Interviewer: The target is a glyoxalase/fosfomycin resistance/dioxygenase domain-containing protein from Aeromonas.

Its sequence: MAGAARAGALIYVSDLARQIRFYQTLLGMQVLHHADDYAVLENADTQLVLHSIPAPYADKVVVHNPPQIRETSAIKLFFSVSSLAQAEVKAADLGGGLLPAQWSGPGFVMRNGFDPEGNVLQLREWLAESTE

The starting antibody Fv, with heavy (H:) and light (L:) chains each numbered sequentially: VH: EVKLHQSGAELVNPGASVKISCKAPGYIFNYHFMEWVKQRPGHGLEWIGEILPGSGIINYNEKFKDKATFTADTSSNTAYMQLSSLTSDDSAVYYCAKIALRYWGQGTTVTVSS VL: DIELTQSPSSMYASLGERVTITCKASQDIDLLLNWFQQKPGKSPKTLIYHADILADGVPSRFSGSGSGQDYSLIISSLEFEDMGIYYCLQSNERPKTFGGGTKLELK

Predicted complex (target, then binder):
Amino acid sequence: MAGAARAGALIYVSDLARQIRFYQTLLGMQVLHHADDYAVLENADTQLVLHSIPAPYADKVVVHNPPQIRETSAIKLFFSVSSLAQAEVKAADLGGGLLPAQWSGPGFVMRNGFDPEGNVLQLREWLAESTE
Amino acid sequence: EVKLHQSGAELVNPGASVKISCKAPGYIFNYHFMEWVKQRPGHGLEWIGEILPGSGIINYNEKFKDKATFTADTSSNTAYMQLSSLTSDDSAVYYCAKIALRYWGQGTTVTVSS
Amino acid sequence: DIELTQSPSSMYASLGERVTITCKASQDIDLLLNWFQQKPGKSPKTLIYHADILADGVPSRFSGSGSGQDYSLIISSLEFEDMGIYYCLQSNERPKTFGGGTKLELK
Repeated sequence: MAGAARAGALIYVSDLARQIRFYQTLLGMQVLHHADDYAVLENADTQLVLHSIPAPYADKVVVHNPPQIRETSAIKLFFSVSSLAQAEVKAADLGGGLLPAQWSGPGFVMRNGFDPEGNVLQLREWLAESTE
Repeated sequence: EVKLHQSGAELVNPGASVKISCKAPGYIFNYHFMEWVKQRPGHGLEWIGEILPGSGIINYNEKFKDKATFTADTSSNTAYMQLSSLTSDDSAVYYCAKIALRYWGQGTTVTVSS
Repeated sequence: DIELTQSPSSMYASLGERVTITCKASQDIDLLLNWFQQKPGKSPKTLIYHADILADGVPSRFSGSGSGQDYSLIISSLEFEDMGIYYCLQSNERPKTFGGGTKLELK
């Protein structure tokens, strides 16, 4: 029953085209499917569905443009990137951004950020082992 | 509805400095770059650089690193660009912009007198 | 620095014509190309960002296309209010760089 990806996430969006470009370009995701009201993006790590906010609820969901960071969210998706420095520039050009604080985890460094609609996310850069 | 407001026109002597301000809405000030652009007749548009006000990260175009200095005041949501050692080549309209050059200020004309 | 070459540098067009303006980058810029319109005495206005995404409030007669090094701005049916200067900008690398501009005049 499971497809190629075993887990993923769905994000409701106000501006589908902008959100597709953000995740596609920042995370190197391929667009597997693109309909009028949703797209399925995928890379080696995960599948992400971007879905337009359904019309009955669109007027009730406040999405700021330009973004206001949704700091009260209980959920924060995280993604791997090859370089936090390069990702910072790309995220900014795509209408999102990274926050300045950097943290460390086992074998990686990370920074928090936001997409063009203010959804919070985390980017991680894996550190090369000194086996080289 | 995003509005960026720049300080008014400047007439300055050669060799002097000028400081241009740009005020932005608070909710986009700290964590979105403020960008600066120069426009001279016959030279089109030139990107001067950018500052991230919340962290103080700055990227200058190498052409302007000895000409322009960026600062920001997060308490007033205002960014500044200082232009130093002014010459006639610095006479231009200067713009601030935000969100990857999506929102532009009204421009500040700087005229360097002879 | 990445150079952007806009073509043509100026052009005349009639109302209702399809207008195409091109922008060629000196290297692959990965869709990170914006289009701006500037009217005399006014600030630039964003038309298209990220190659083909129409900015809010921009009429649907404007569209963008392209990939890699080659990008185009298209006006499907020219209107009088479309006169002005058009610029492309790349943001794939710092410094960001603009094309030289294309002046669009009524024939």

Designer: All structures and binding effects here are model predictions, so experiments might show something different.

Interviewer: What does H:I99L do? H:Ile99, in CDR-H3, rests against target Pro66.

Designer: The mutant ranks about level with the start, which remains the working design. Leucine touches Pro66 too, so this nonpolar contact seems indifferent to where the side chain branches.

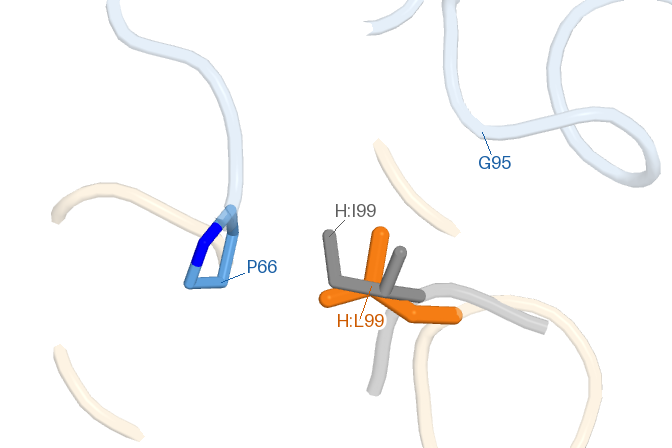
H:I99L beside target Pro66 and Gly95, with the old side chain gray, the new one orange and target residues blue. These views use one predicted model apiece and draw its polar contacts as dashes; the discussion ignores those that don't recur across predictions.

Interviewer: And H:H32T? This CDR-H1 histidine lies against target Pro67 and Phe114.

Designer: That is a large predicted loss. The model cannot place the mutant reliably, so its contacts are unknown. Threonine may be too short to fill the space the ring occupies.

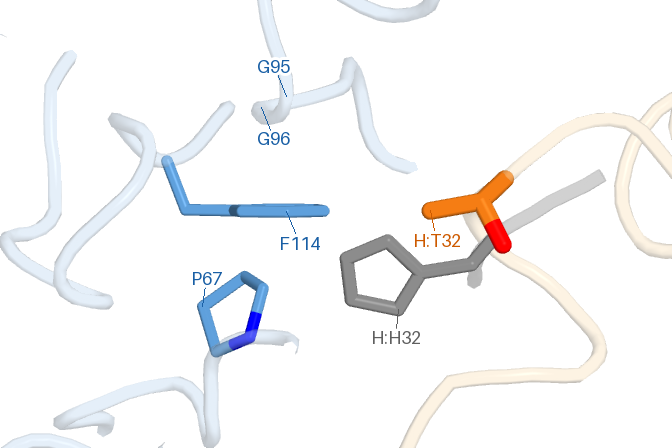
H:H32T with target Pro67, Gly95, Gly96 and Phe114.

Interviewer: In CDR-L2, L:Ile53 touches Ala17 and Arg21 on a target helix. What about L:I53E?

Designer: It is predicted to weaken binding, and no dependable pose emerges. Glutamate might seem a good partner for arginine, but the nonpolar contact with Ala17 and the arginine's stalk may matter more.

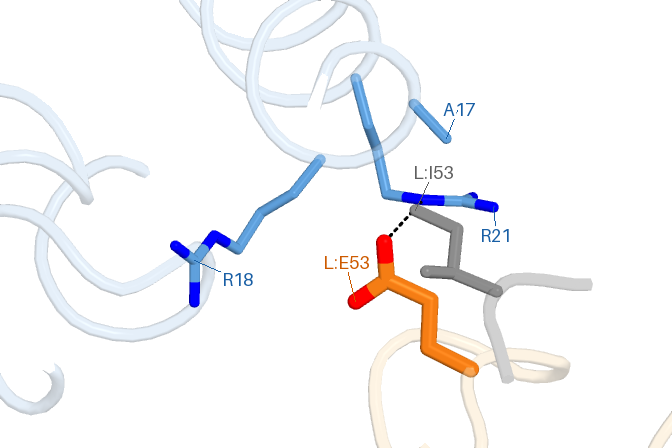
L:I53E near target Ala17, Arg18 and Arg21.

Interviewer: How does L:I53T fare against the same two residues?

Designer: The calculation strongly disfavors it, again leaving the pose uncertain. Threonine keeps the branching but is smaller and more polar. Both replacements suggest a need for hydrophobic bulk, so isoleucine stays.

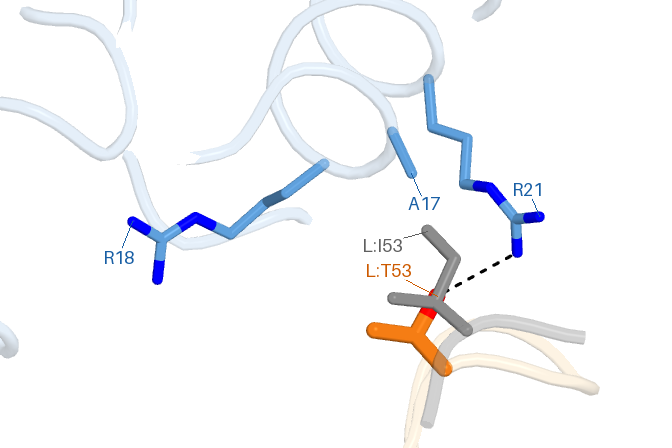
L:I53T near target Ala17, Arg18 and Arg21.

Interviewer: H:Ala100, in CDR-H3, sits against target Asp93. What happens with H:A100P?

Designer: It brings a large predicted gain and becomes the working design. Proline still touches Asp93, while H:His32 now meets target Gly95 and hydrogen-bonds to the backbone of Gly96. Some contacts with target Pro66, Ile69 and Pro100 disappear, and H:Glu35 comes near the like-charged Asp93. Proline restricts the backbone, which may hold the loop in a shape that seats its neighbors better.

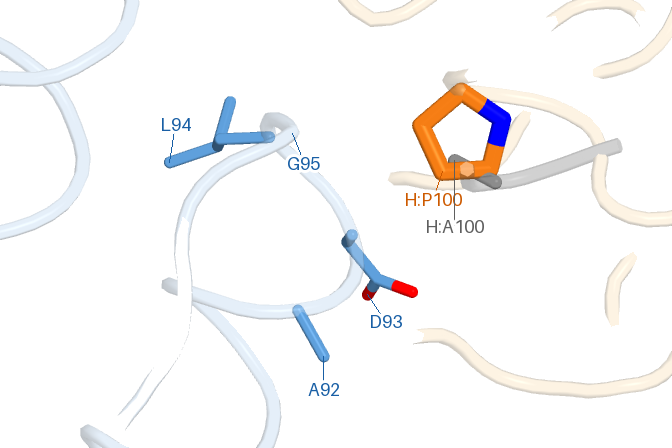
H:A100P with target Ala92, Asp93, Leu94 and Gly95.

Interviewer: L:Lys96, in CDR-L3, forms a salt bridge with target Asp93. What does L:K96T do?

Designer: It is predicted to destabilize the complex severely. There is no trustworthy pose to inspect, but a short, neutral threonine cannot supply the charge that pairs with Asp93.

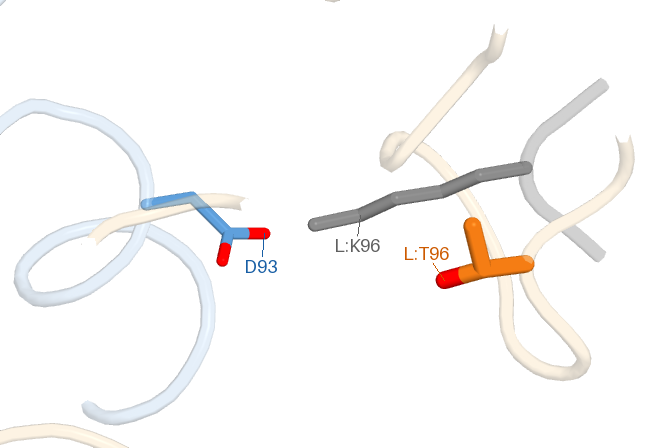
L:K96T and target Asp93.

Interviewer: What about H:Y31D? In the working design, this CDR-H1 tyrosine covers target Leu98, Leu99 and Phe114.

Designer: The mutant ranks lower. Aspartate keeps only the Phe114 contact, and H:His32 loses its hydrogen bond to Gly96. A small, charged group is probably a poor cover for this greasy patch.

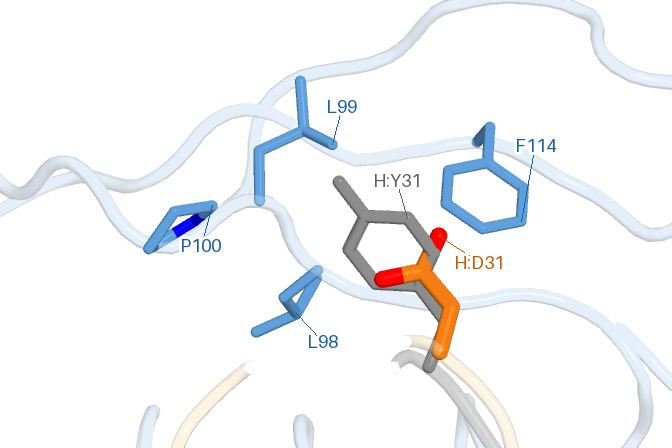
H:Y31D with target Leu98, Leu99, Pro100 and Phe114.

Interviewer: Returning to the lysine paired with target Asp93, how does L:K96G do?

Designer: The predicted loss is large. Glycine makes no lasting contact with the target, and H:Leu101 lets go of target Asn65 and Pro66. Both replacements here remove the positive charge, which points to the salt bridge as an anchor.

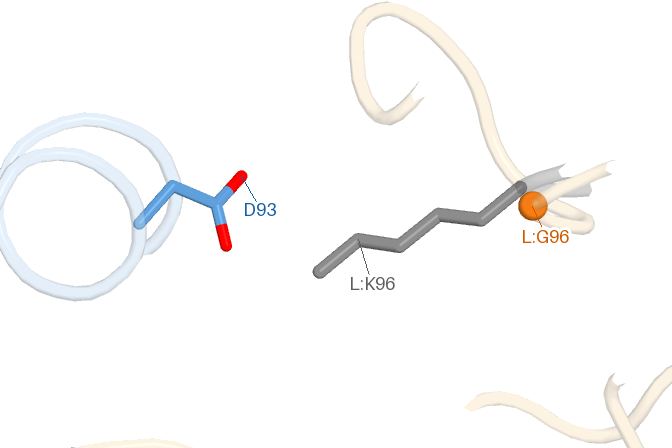
L:K96G and target Asp93.

Interviewer: H:Ile28, in CDR-H1, leans on target Pro66. What comes of H:I28P?

Designer: It is predicted to strengthen binding, and joins H:A100P in the working design. Proline keeps the Pro66 contact, while two hydrogen bonds from the heavy chain to target Asn65 drop away. The contacts don't explain the gain; a stiffer loop is one possibility.

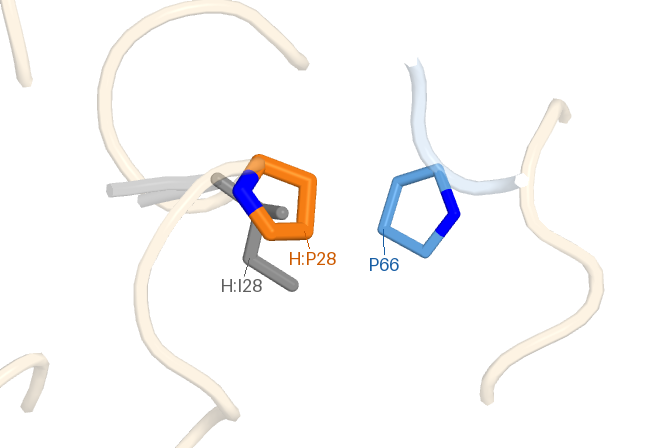
H:I28P beside target Pro66.

Interviewer: H:His32 now touches target Ala92 and Gly95 and hydrogen-bonds to the backbone of Gly95 and Gly96. And with H:H32R?

Designer: The calculation disfavors it. Arginine keeps both hydrogen bonds and the Gly95 contact but misses Ala92, and CDR-H3 loses packing against target Asp93 and Pro66. Taken with threonine, this suggests that the compact ring's fit matters alongside hydrogen bonding.

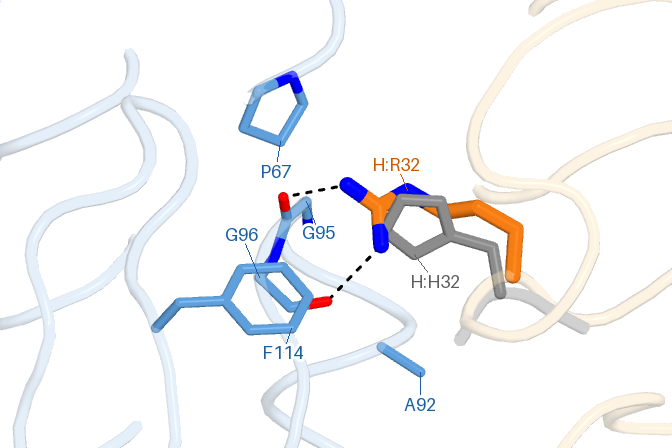
H:H32R with target Pro67, Ala92, Gly95, Gly96 and Phe114.

Interviewer: L:Arg94, in CDR-L3, also makes a salt bridge to target Asp93. What is the effect of L:R94K?

Designer: It is predicted to weaken binding. Lysine retains the bridge, while L:Leu32 loses target Thr25 and the heavy chain gains a few contacts. Charge alone seems insufficient; arginine's broad, flat tip may hold the carboxylate in a better geometry.

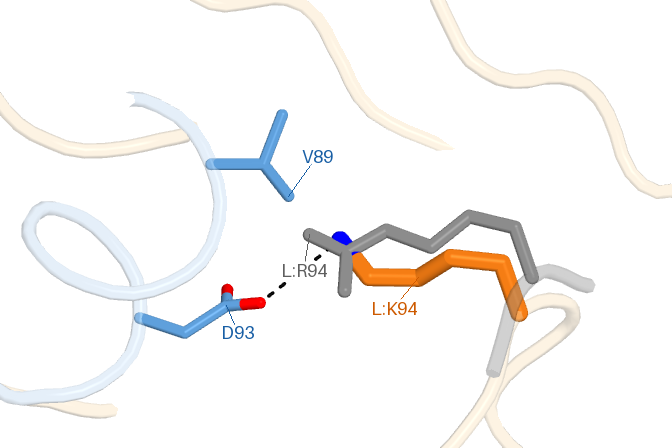
L:R94K with target Val89 and Asp93.

Interviewer: In CDR-L2, L:His50 touches target Arg21 and Leu94, with a backbone hydrogen bond to Arg21. What about L:H50R?

Designer: This one ranks far lower. Arginine still touches Arg21, but the hydrogen bond and the Leu94 contact are gone. A longer side chain may fit poorly, and it puts positive charge beside a residue that is already positive.

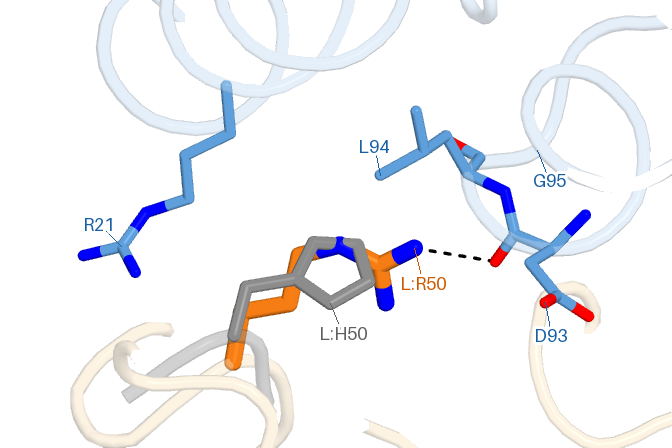
L:H50R with target Arg21, Asp93, Leu94 and Gly95.

Interviewer: H:Tyr31 currently lies on target Leu99 and Phe114. How does H:Y31E fare?

Designer: It is predicted to destabilize the complex greatly. Glutamate touches only Phe114, and H:His32 shifts from target Ala92 and Gly95 toward Pro66 and Phe114. As with aspartate, an acid seems to suit this nonpolar surface badly and to unsettle the neighboring histidine.

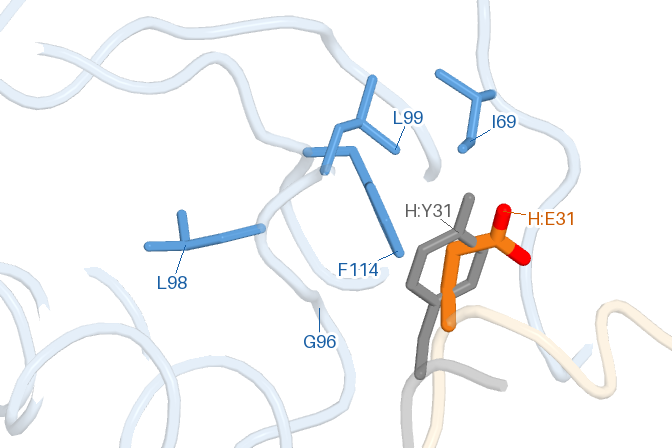
H:Y31E with target Ile69, Gly96, Leu98, Leu99 and Phe114.

Interviewer: H:Tyr27, also in CDR-H1, contacts target Pro66, Pro67 and Ile69. What does H:Y27D do?

Designer: The ranking is essentially unchanged, and the working design keeps tyrosine. Aspartate has no persistent target contact, while H:Leu101 and H:Tyr103 regain hydrogen bonds to target Asn65. Those may compensate, or the tyrosine's packing may simply contribute little.

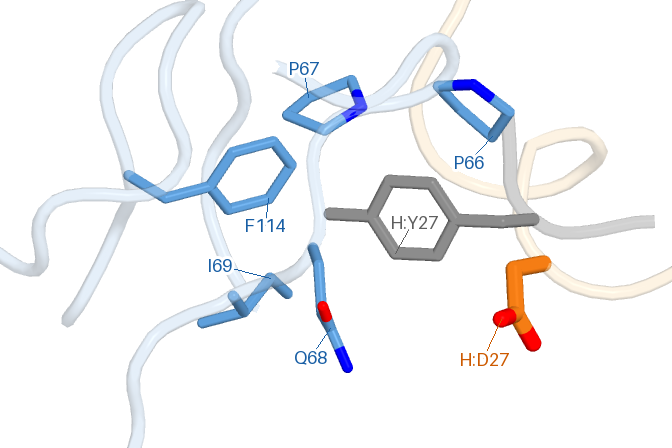
H:Y27D with target Pro66, Pro67, Gln68, Ile69 and Phe114.

Interviewer: H:Ile57, in CDR-H2, rests on target Glu88. What about H:I57F?

Designer: The result is a large predicted loss. Phenylalanine contacts target Val89 instead, and H:Leu52 loses target Ala92. The bigger ring may disturb how this loop sits along the helix.

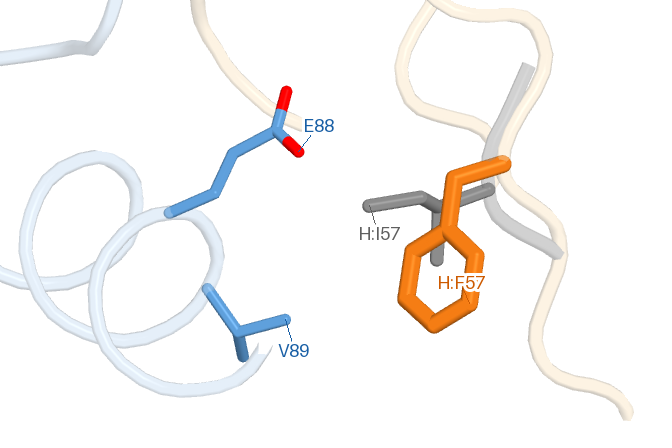
H:I57F with target Glu88 and Val89.

Interviewer: Which design comes out best overall?

Designer: The one carrying H:A100P and H:I28P. It ranks far above the start, and its predicted interface is moderately confident.

Its sequence: VH: EVKLHQSGAELVNPGASVKISCKAPGYPFNYHFMEWVKQRPGHGLEWIGEILPGSGIINYNEKFKDKATFTADTSSNTAYMQLSSLTSDDSAVYYCAKIPLRYWGQGTTVTVSS VL: DIELTQSPSSMYASLGERVTITCKASQDIDLLLNWFQQKPGKSPKTLIYHADILADGVPSRFSGSGSGQDYSLIISSLEFEDMGIYYCLQSNERPKTFGGGTKLELK

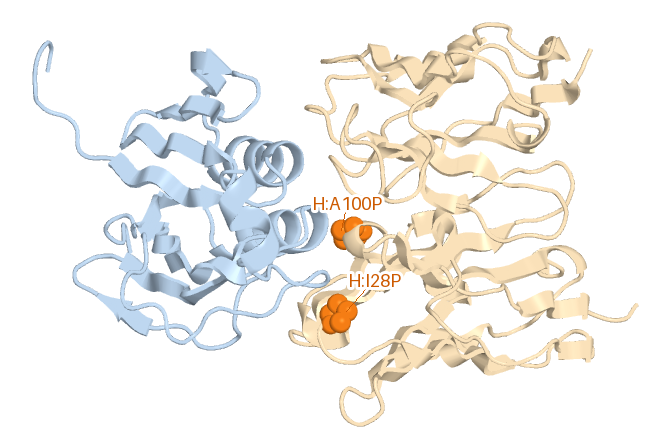
The whole final complex, with the target pale blue, the binder pale orange and side chains that differ from the start as orange spheres.

Interviewer: What does this target want from a binder?

Designer: The predictions favor two positive partners for target Asp93: L:Lys96 and L:Arg94, where arginine is preferred to lysine. They favor H:Tyr31 over the nonpolar Leu99 and Phe114, and H:His32 against Ala92 and the Gly95–Gly96 backbone. At the helix bearing Ala17 and Arg21, they favor compact L:His50 and hydrophobic L:Ile53.

Proline is favored at H:100 and H:28, perhaps because it stiffens the loops. H:99 and H:27, both beside target Pro66, tolerate the replacements tried.

By these calculations, avoid acids at H:31, polar replacements at L:53, and removing the charge at L:96. Also avoid arginine in place of either histidine, threonine at H:32, and a bulky ring at H:57 beside target Glu88.